# Mutating a nanobody against a Burkholderiales acetyltransferase

The target was an acetyltransferase from Burkholderiales: MHITISTPTDEQVRTGALGRRLRLYNHSFVGEYPEQQYIRLDARDGNGRLLGGLRGFVFLYWLNVEVLFVEEDARGAGLGSRLLAEAERQAVALGAKNAKLDTFEWQAREFYARHGYEVYARIDDYAPGYWLAYMKKTLAR

The starting binder was this nanobody, numbered sequentially along its chain: QVQLVESGGGLVQPGRSLRLSCAASGYTISNDAMAWYRQAPGKQRELVASIISSGTTNYADSVKGRFTISRDNGKNTVYLQMNSLKPEDTAVYYCNVVTPNYWGQGTQVTVSS

Modelled complex:
């Protein structure tokens, strides 16, 4: 059998064909589950300036927090905590039982720890001299 | 302006049933996750049931097997069928569009002999 390995076009990738086939395969093990459900939050001041936000998604009973950011001049008023709490609330309503994220050594491991996240894995020297931590939390039952 | 109006609450005896309705206006709910929350006096608001746009449902452990969430997109309405009611189900029940996070005013359910 002749097989060619090649780089697809952007249009070919956008069809999502591989993801659909893999999802069908996974359904044979765990049953059908919904597509990835996005959670997107912005926090803005009265003039529309973006002060912070969260980007994440729910997949297969897990909230994945991809980005949580708050501008330095907006810190100290609990905005990061409020964004995280709202994302977790939405995630539970979308079927999540757990949350996970990763965070670099210089970022906010202690912030997530205060919100009930615990480290379950760590990669040393992910950036030279700095680790990356993987953290998780049980949400609702 | 978006409005969610809950109805169907009331006073019932333990073991009886109630059906809550949440009619949405000013917003079409068909593509959104919908949820029912409840809040008893002195307690935090808690998720009771949810239904996402694909129809997948989720329930709090305390209500599994007794409560059923459903939706009728043609009537722009979500329902909560509440069977085998217990005194601990006494609360104000709120309808929620999960994202963009709209809330109703709530309907009182009281389960008491």
């Amino acid at each position: 059998m002749h097989i060619t390995i090649s780089t697809p076009t952007d249009e070919q990738v956008r069809t999502g064909a591989l993801g659909r086939r893999l999802r069908l395969y996974n359904h044979s093990f765990v049953g059908e589950y919904p597509e990835q459900q996005y959670i997107r939050l912005d926090a803005r001041d009265g003039n529309g300036r973006l002060l912070g936000g969260l980007r994440g998604f729910v997949f297969l009973y897990w909230l994945n927090v991809e980005v949580l950011f708050v501008e330095e001049d907006a810190r100290g008023a609990g905005l990061g905590s409020r964004l995280l709490a709202e994302a977790e609330r939405q995630a539970v309503a979308l079927g999540a039982k757990n949350a996970k994220l990763d965070t670099f050594e210089w970022q906010a491991r202690e912030f997530y720890a205060r919100h009930g996240y615990e480290v379950y894995a760590r990669i040393d020297d992910y950036a030279p001299g700095y680790w990356l931590a993987y953290m998780k939390k049980t949400l609702a039952r | 302006q978006v409005q969610l109006v809950e109805s169907g609450g009331g006073l019932v005896q333990p073991g009886r049933s109630l059906r809550l309705s949440c009619a949405a206006s000013g917003y079409t709910i068909s593509n959104d996750a919908m949820a029912w929350y409840r809040q008893a006096p002195g307690k935090q608001r808690e998720l009771v049931a949810s239904i996402i746009s694909s129809g997948t449902t989720n329930y709090a452990d305390s209500v599994k097997g007794r409560f059923t969430i459903s939706r009728d997109n043609g009537k722009n309405t979500v329902y909560l069928q509440m069977n085998s009611l217990k005194p601990e189900d006494t609360a104000v029940y709120y309808c929620n569009v999960v994202t963009p996070n709209y809330w109703g005013q709530g309907t009182q359910v009281t389960v008491s002999s």

All structures and binding effects here were computed from modelled interfaces, not measured.

## Step 1: S54T

The first mutation added a methyl group to S54, a binder CDR2 residue that only grazed P34 in a target loop. With S54T in the binder, predicted affinity fell, so the starting design stayed.

The variant could not be placed reliably on the target. Threonine branches close to the backbone and may have disturbed the CDR2 turn, but such a marginal contact does not explain the loss.

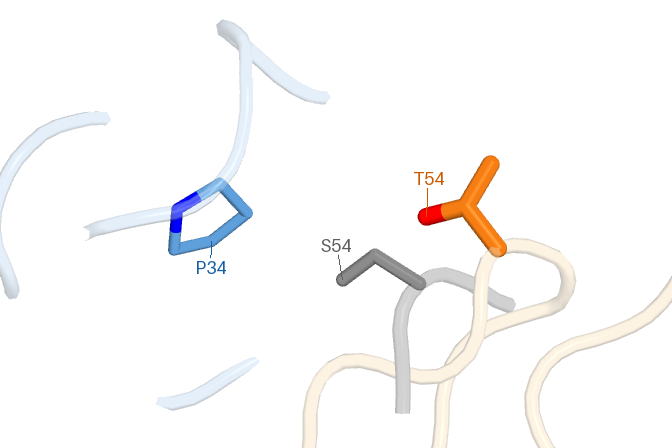
S54T beside target P34, with the old side chain in gray, the new one in orange and target residues in blue. Each close-up shows one of several predicted models, with close polar atoms joined by dashes; the text follows the consensus of the predictions, so the two can differ.

## Step 2: V98I

Binder V98, in CDR3, rested against Q90 and A93 on a target helix, and its backbone hydrogen-bonded to target R89. When V98I was modelled, it came out behind the best design so far and was dropped.

No dependable binding arrangement emerged. Isoleucine is only one carbon larger than valine, so there was probably little spare room against the helix.

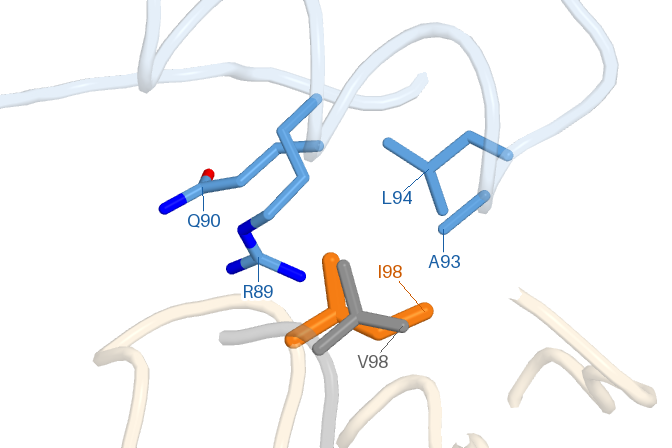
V98I with target R89, Q90, A93 and L94.

## Step 3: I52V

This mutation shortened binder I52, a CDR2 residue lying against target P34 and L94. With I52V present, the binder's predicted hold on the target loosened, and isoleucine was kept.

The complex was too uncertain to show new contacts. Isoleucine's full length may have been needed to reach both the loop proline and the helix leucine.

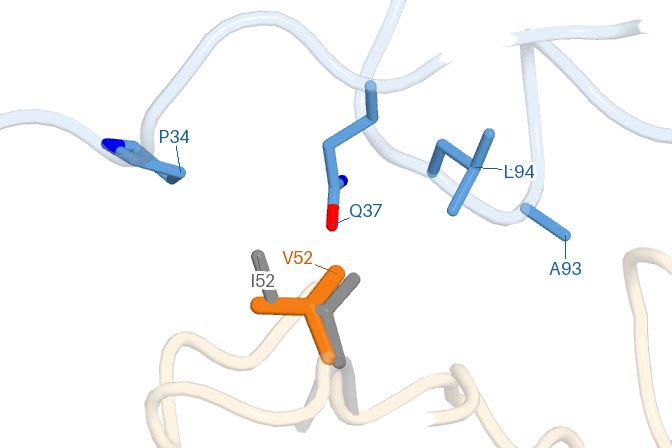
I52V with target P34, Q37, A93 and L94.

## Step 4: N58F and T99N

In the binder, CDR2 residue N58 lightly brushed target V92, G95 and K97, while CDR3 residue T99 hydrogen-bonded to target Q90. The binder bearing N58F and T99N was predicted to outperform the best design so far by a wide margin, and both mutations were carried forward.

F58 settled against target Y61, L94 and G95. N99 touched target Q90 without the hydrogen bond, and binder framework residue W103 gained contact with target R89. An aromatic ring suits the largely nonpolar surface of a tyrosine, a leucine and a glycine, which makes extra burial a plausible reason. The mutations came together, though, so neither can be credited alone.

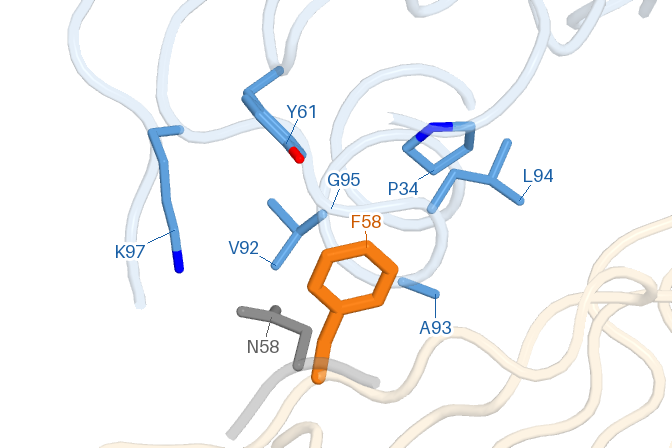
N58F among target P34, Y61, V92, A93, L94, G95 and K97.

## Step 5: S50F and N99Q

Binder S50, in CDR2, sat against target A93 and hydrogen-bonded to its backbone, while binder N99 leaned on target Q90. For the variant with S50F and N99Q, predicted affinity was far lower than for the best design so far. Neither mutation was kept.

No convincing placement was found. Phenylalanine removed the serine hydroxyl and put a large ring where the helix came close, making it the likelier culprit, although this step could not separate it from the longer glutamine.

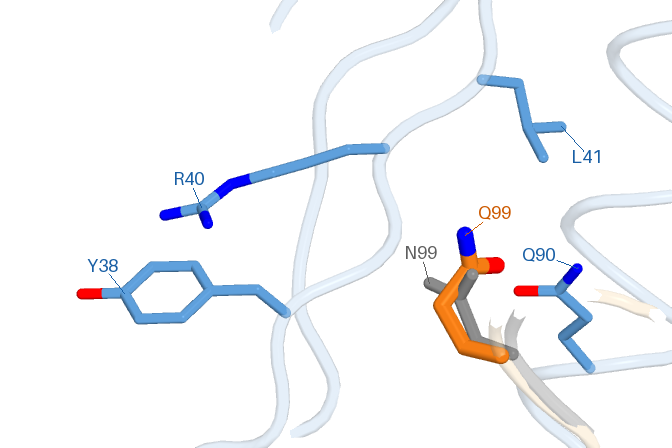
N99Q laid onto the earlier design's pose, with target Y38, R40, L41 and Q90.

## Step 6: N96T

Binder N96, at the base of CDR3, hydrogen-bonded to target R89. In the N96T variant, predicted recognition of the target was poorer than in the best design so far, so asparagine stayed.

T96 made no lasting contact with the target. Asparagine's amide oxygen is a good acceptor for arginine, and the shorter threonine probably could not bring its hydroxyl within reach.

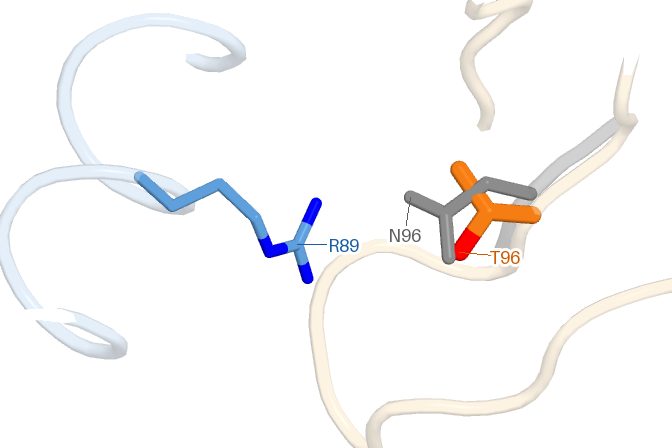
N96T beside target R89.

## Step 7: N101V

Binder N101, also in CDR3, hydrogen-bonded to E86 and R89 on the target helix. Once the binder carried N101V, its predicted affinity rose, and this became the best design so far.

V101 only skimmed target E86, R89 and Q90, so the contacts do not explain the gain. Exposed hydrogen bonds often add little because water offers the same bonds, and valine may have favored a useful loop shape.

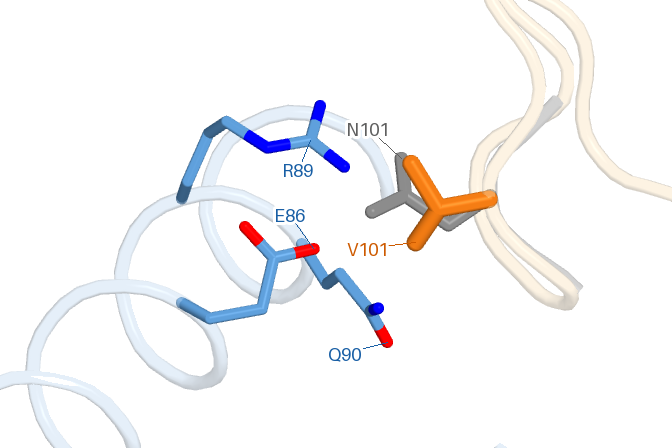
N101V with target E86, R89 and Q90.

## Step 8: F58Y and V98Y

Binder F58 covered target Y61, L94 and G95. Binder V98 lay against target Q90 and A93, with its backbone now hydrogen-bonded to Q90. When F58Y and V98Y were modelled together, they came out far behind the best design so far and were discarded.

The variant had no trustworthy pose. Crowding at position 98 would agree with V98I, since tyrosine is much larger still. The added hydroxyl at position 58 could also have been costly to bury.

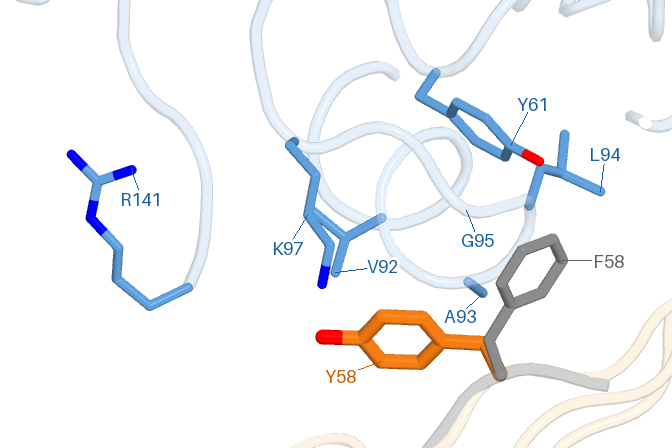
F58Y superimposed on the earlier design's pose, with target Y61, V92, A93, L94, G95, K97 and R141.

## Step 9: A33P and S50N

Binder A33, in CDR1, just reached target L94, while binder S50 held the backbone of target A93. With A33P and S50N present, the predicted hold on the target loosened greatly, and neither was retained.

The binder adopted a different pose. P33 met target Y61, while N50 hydrogen-bonded to the backbone of target V30 and E32 and rested on G31. These contacts apparently did not make up for leaving the earlier arrangement. Either the larger residue at position 50 or proline's constraint on CDR1 could have caused the shift.

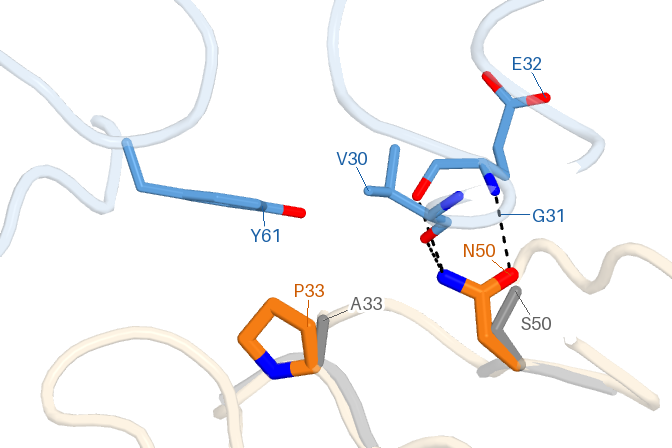
S50N and A33P with target V30, G31, E32 and Y61, the old binder laid onto the new pose.

## Step 10: D32N and S54K

Neither D32 in the binder's CDR1 nor S54 in its CDR2 touched the target consistently at this stage. The binder bearing D32N and S54K was predicted to perform about like the best design so far, and the pair was not adopted.

N32 stayed out of contact, while K54 formed a salt bridge with target E35. An exposed ion pair may only just repay the cost of shedding water and restraining a flexible lysine.

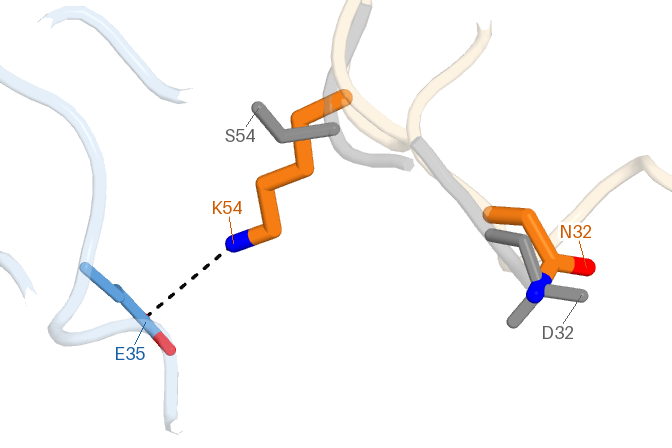
S54K and D32N with target E35.

## Step 11: S50K

Here a long, charged lysine replaced binder S50, which nestled against target A93 and bonded to its backbone. Predicted affinity for the S50K variant was far lower than for the best design so far, so serine remained.

The binder could not be positioned with confidence. Lysine probably could neither fit against the helix nor reproduce serine's short hydrogen bond, and burying its charge would have added a penalty.

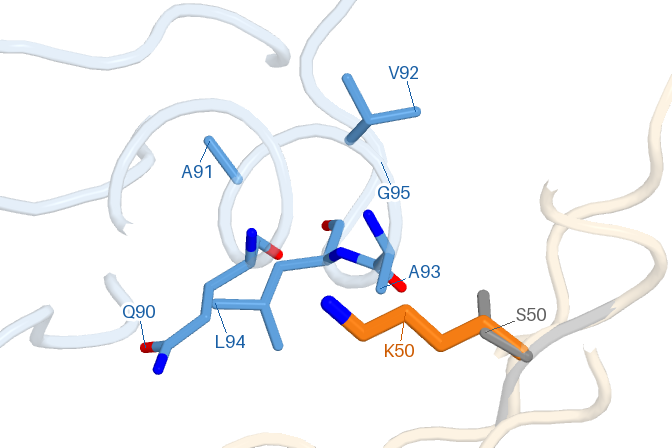
S50K overlaid on the earlier design's pose, with target residues Q90 through G95.

## Step 12: S54K

S54K was next tried alone, replacing a binder serine that had no persistent target partner. In this variant, predicted recognition was about equal to that of the best design so far, and the mutation was left out.

K54 found no steady partner either, so the salt bridge from step 10 looked unreliable. Tolerance of lysine suggested that the trouble with S54T, in an earlier design, lay in branching rather than size.

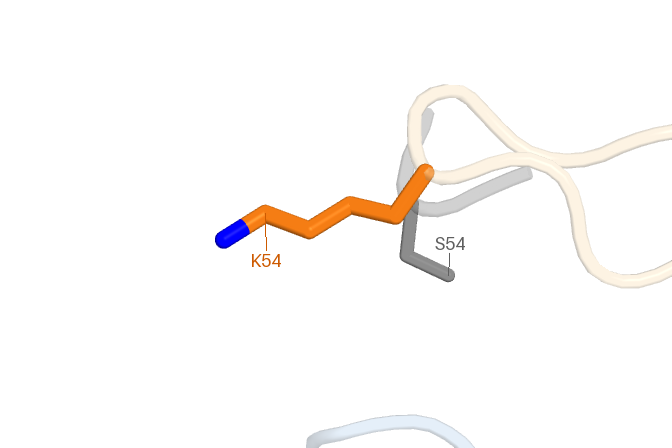
S54K, with no target residue near enough to be drawn.

## Step 13: D32N

On its own, D32N removed a negative charge from a binder CDR1 position without regular target contact. When the binder carried it, predicted affinity held roughly steady, and aspartate was kept.

N32 likewise did not engage the target. Together with steps 10 and 12, this suggested that each mutation was about neutral, rather than one masking a benefit from the other.

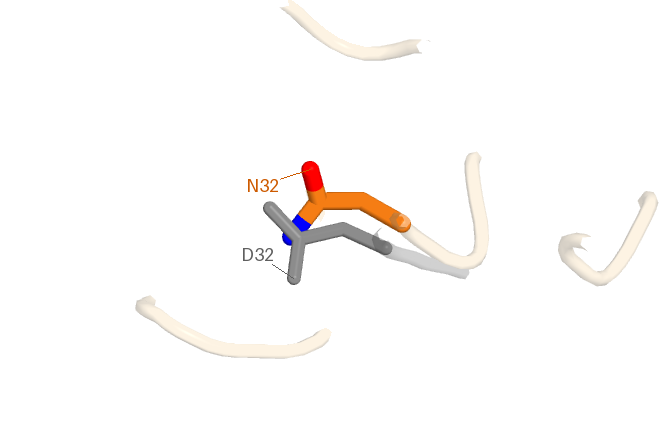
D32N, with no target residue within drawing distance.

## Step 14: S50F

This step exchanged binder S50, the hydrogen-bond partner of the target A93 backbone, for phenylalanine alone. When modelled, S50F came out far behind the best design so far and was rejected.

Again no reliable complex appeared, so S50F did not need N99Q to do harm. Every variant with phenylalanine, asparagine or lysine here fared much worse, consistent with a tight site suited to a small hydroxyl side chain.

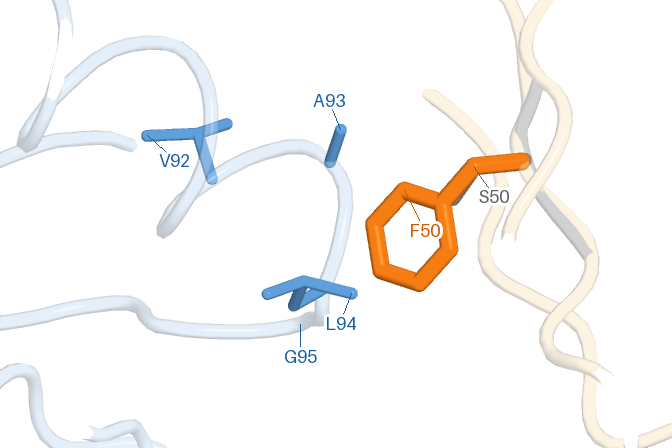
S50F placed on the earlier design's pose, with target V92, A93, L94 and G95.

## Step 15: T56F

Binder T56, in CDR2, rested on target P34. With T56F present, the binder's predicted hold tightened, and the variant became the best design so far.

F56 kept the P34 contact and extended along the target loop to E32 and Y33. Aromatic rings sit well against proline, and this part of the target apparently had room for a broad side chain that covered more surface.

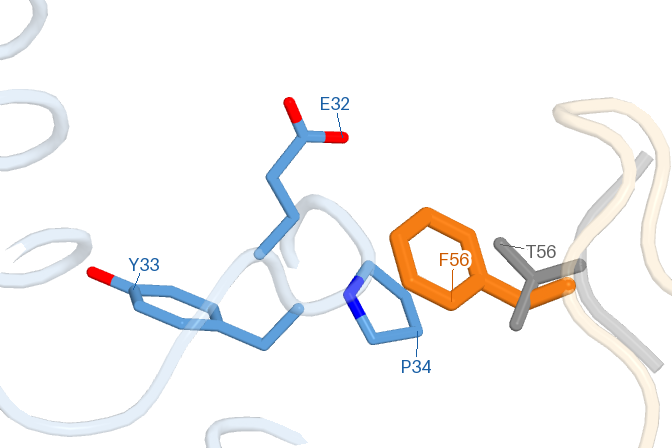
T56F with target E32, Y33 and P34.

## Step 16: I52Q

Binder I52 spanned target P34 and L94, and this mutation gave it a polar amide tip. The binder bearing I52Q was predicted to underperform the best design so far, so isoleucine stayed.

Q52 still touched both residues, reached target Q37 and hydrogen-bonded to the L94 backbone. Binder F58 also gained contact with target P34, and binder K64 no longer sat near the similarly charged target K97. These changes look favorable and do not explain the loss. Burying an amide between nonpolar residues may have cost more than the bond returned. Together with I52V, this pointed to a need for both reach and hydrophobicity.

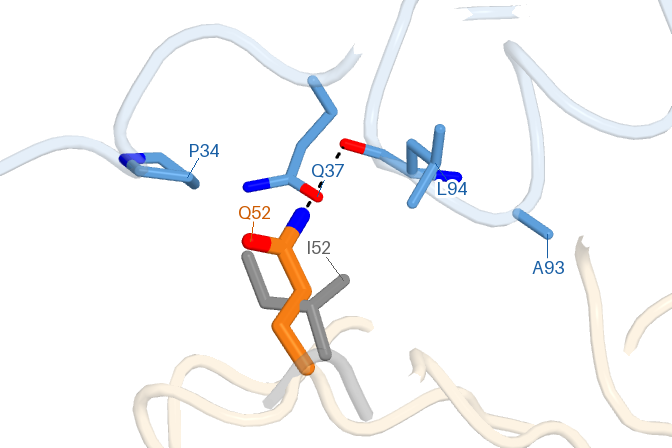
I52Q with target P34, Q37, A93 and L94.

## Step 17: N99W and V101H

In the binder's CDR3, N99 lay against target Q90, and V101 made glancing contact with target E86, R89 and Q90. With N99W and V101H, predicted affinity was far lower than for the best design so far. Both were dropped.

W99 contacted target L41, E86 and Q90, while H101 pressed against and hydrogen-bonded to target E86 and R89. Elsewhere, binder L47 lost target A93, binder F58 lost target Y61, and binder N96 lost its hydrogen bond to target R89. The bulkier pair may have levered the binder off its established contacts, though neither mutation was tested alone.

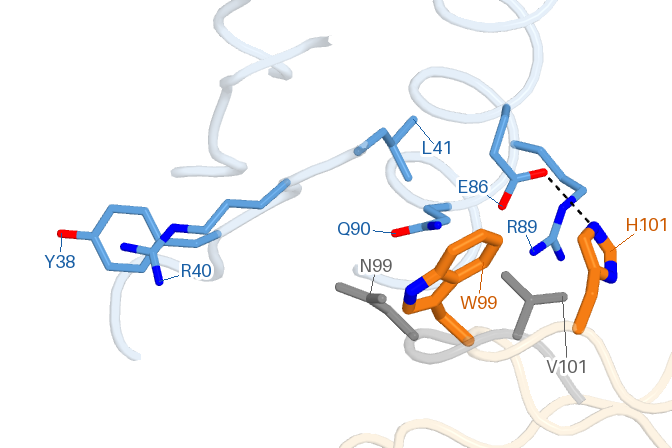
N99W and V101H with target Y38, R40, L41, E86, R89 and Q90.

## The resulting design and what the predictions favor

The best design overall came from step 15 and carried T56F, N58F, T99N and N101V. It was predicted to bind far better than the starting nanobody, with a confidently modelled interface.

Its sequence was: QVQLVESGGGLVQPGRSLRLSCAASGYTISNDAMAWYRQAPGKQRELVASIISSGFTFYADSVKGRFTISRDNGKNTVYLQMNSLKPEDTAVYYCNVVNPVYWGQGTQVTVSS

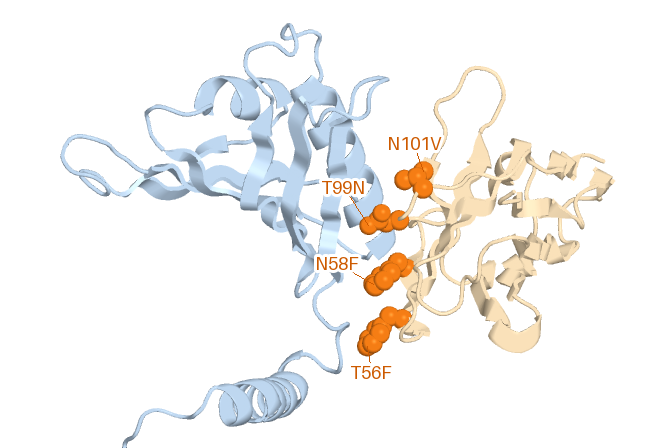
The whole final complex, with the target in pale blue, the binder in pale orange and side chains that differ from the start as orange spheres.

The predictions favor a close fit to the target helix from E86 to L94. Around target R89, binder Y37 and N96 supply hydrogen bonds and W103 adds packing, while binder L47 covers target V92 and A93. Those framework residues, Y37, L47 and W103, were never varied. Along the helix, the favored binder residues are a small serine at 50, asparagine at 96 and compact valines at 98 and 101, with N99 resting on target Q90.

Beside the helix, the predictions favor hydrophobic CDR2 side chains: I52 between target P34 and L94, F56 along target E32 to P34, and F58 over target Y61, L94 and G95.

They argue against enlarging binder positions 50 or 98, shortening 52 or 96, making 52 polar, or adding bulk at 99 and 101 together. More positive charge at 32 and 54 offered no predicted benefit, and extra hydrogen bonds or salt bridges were an unreliable guide to improvement.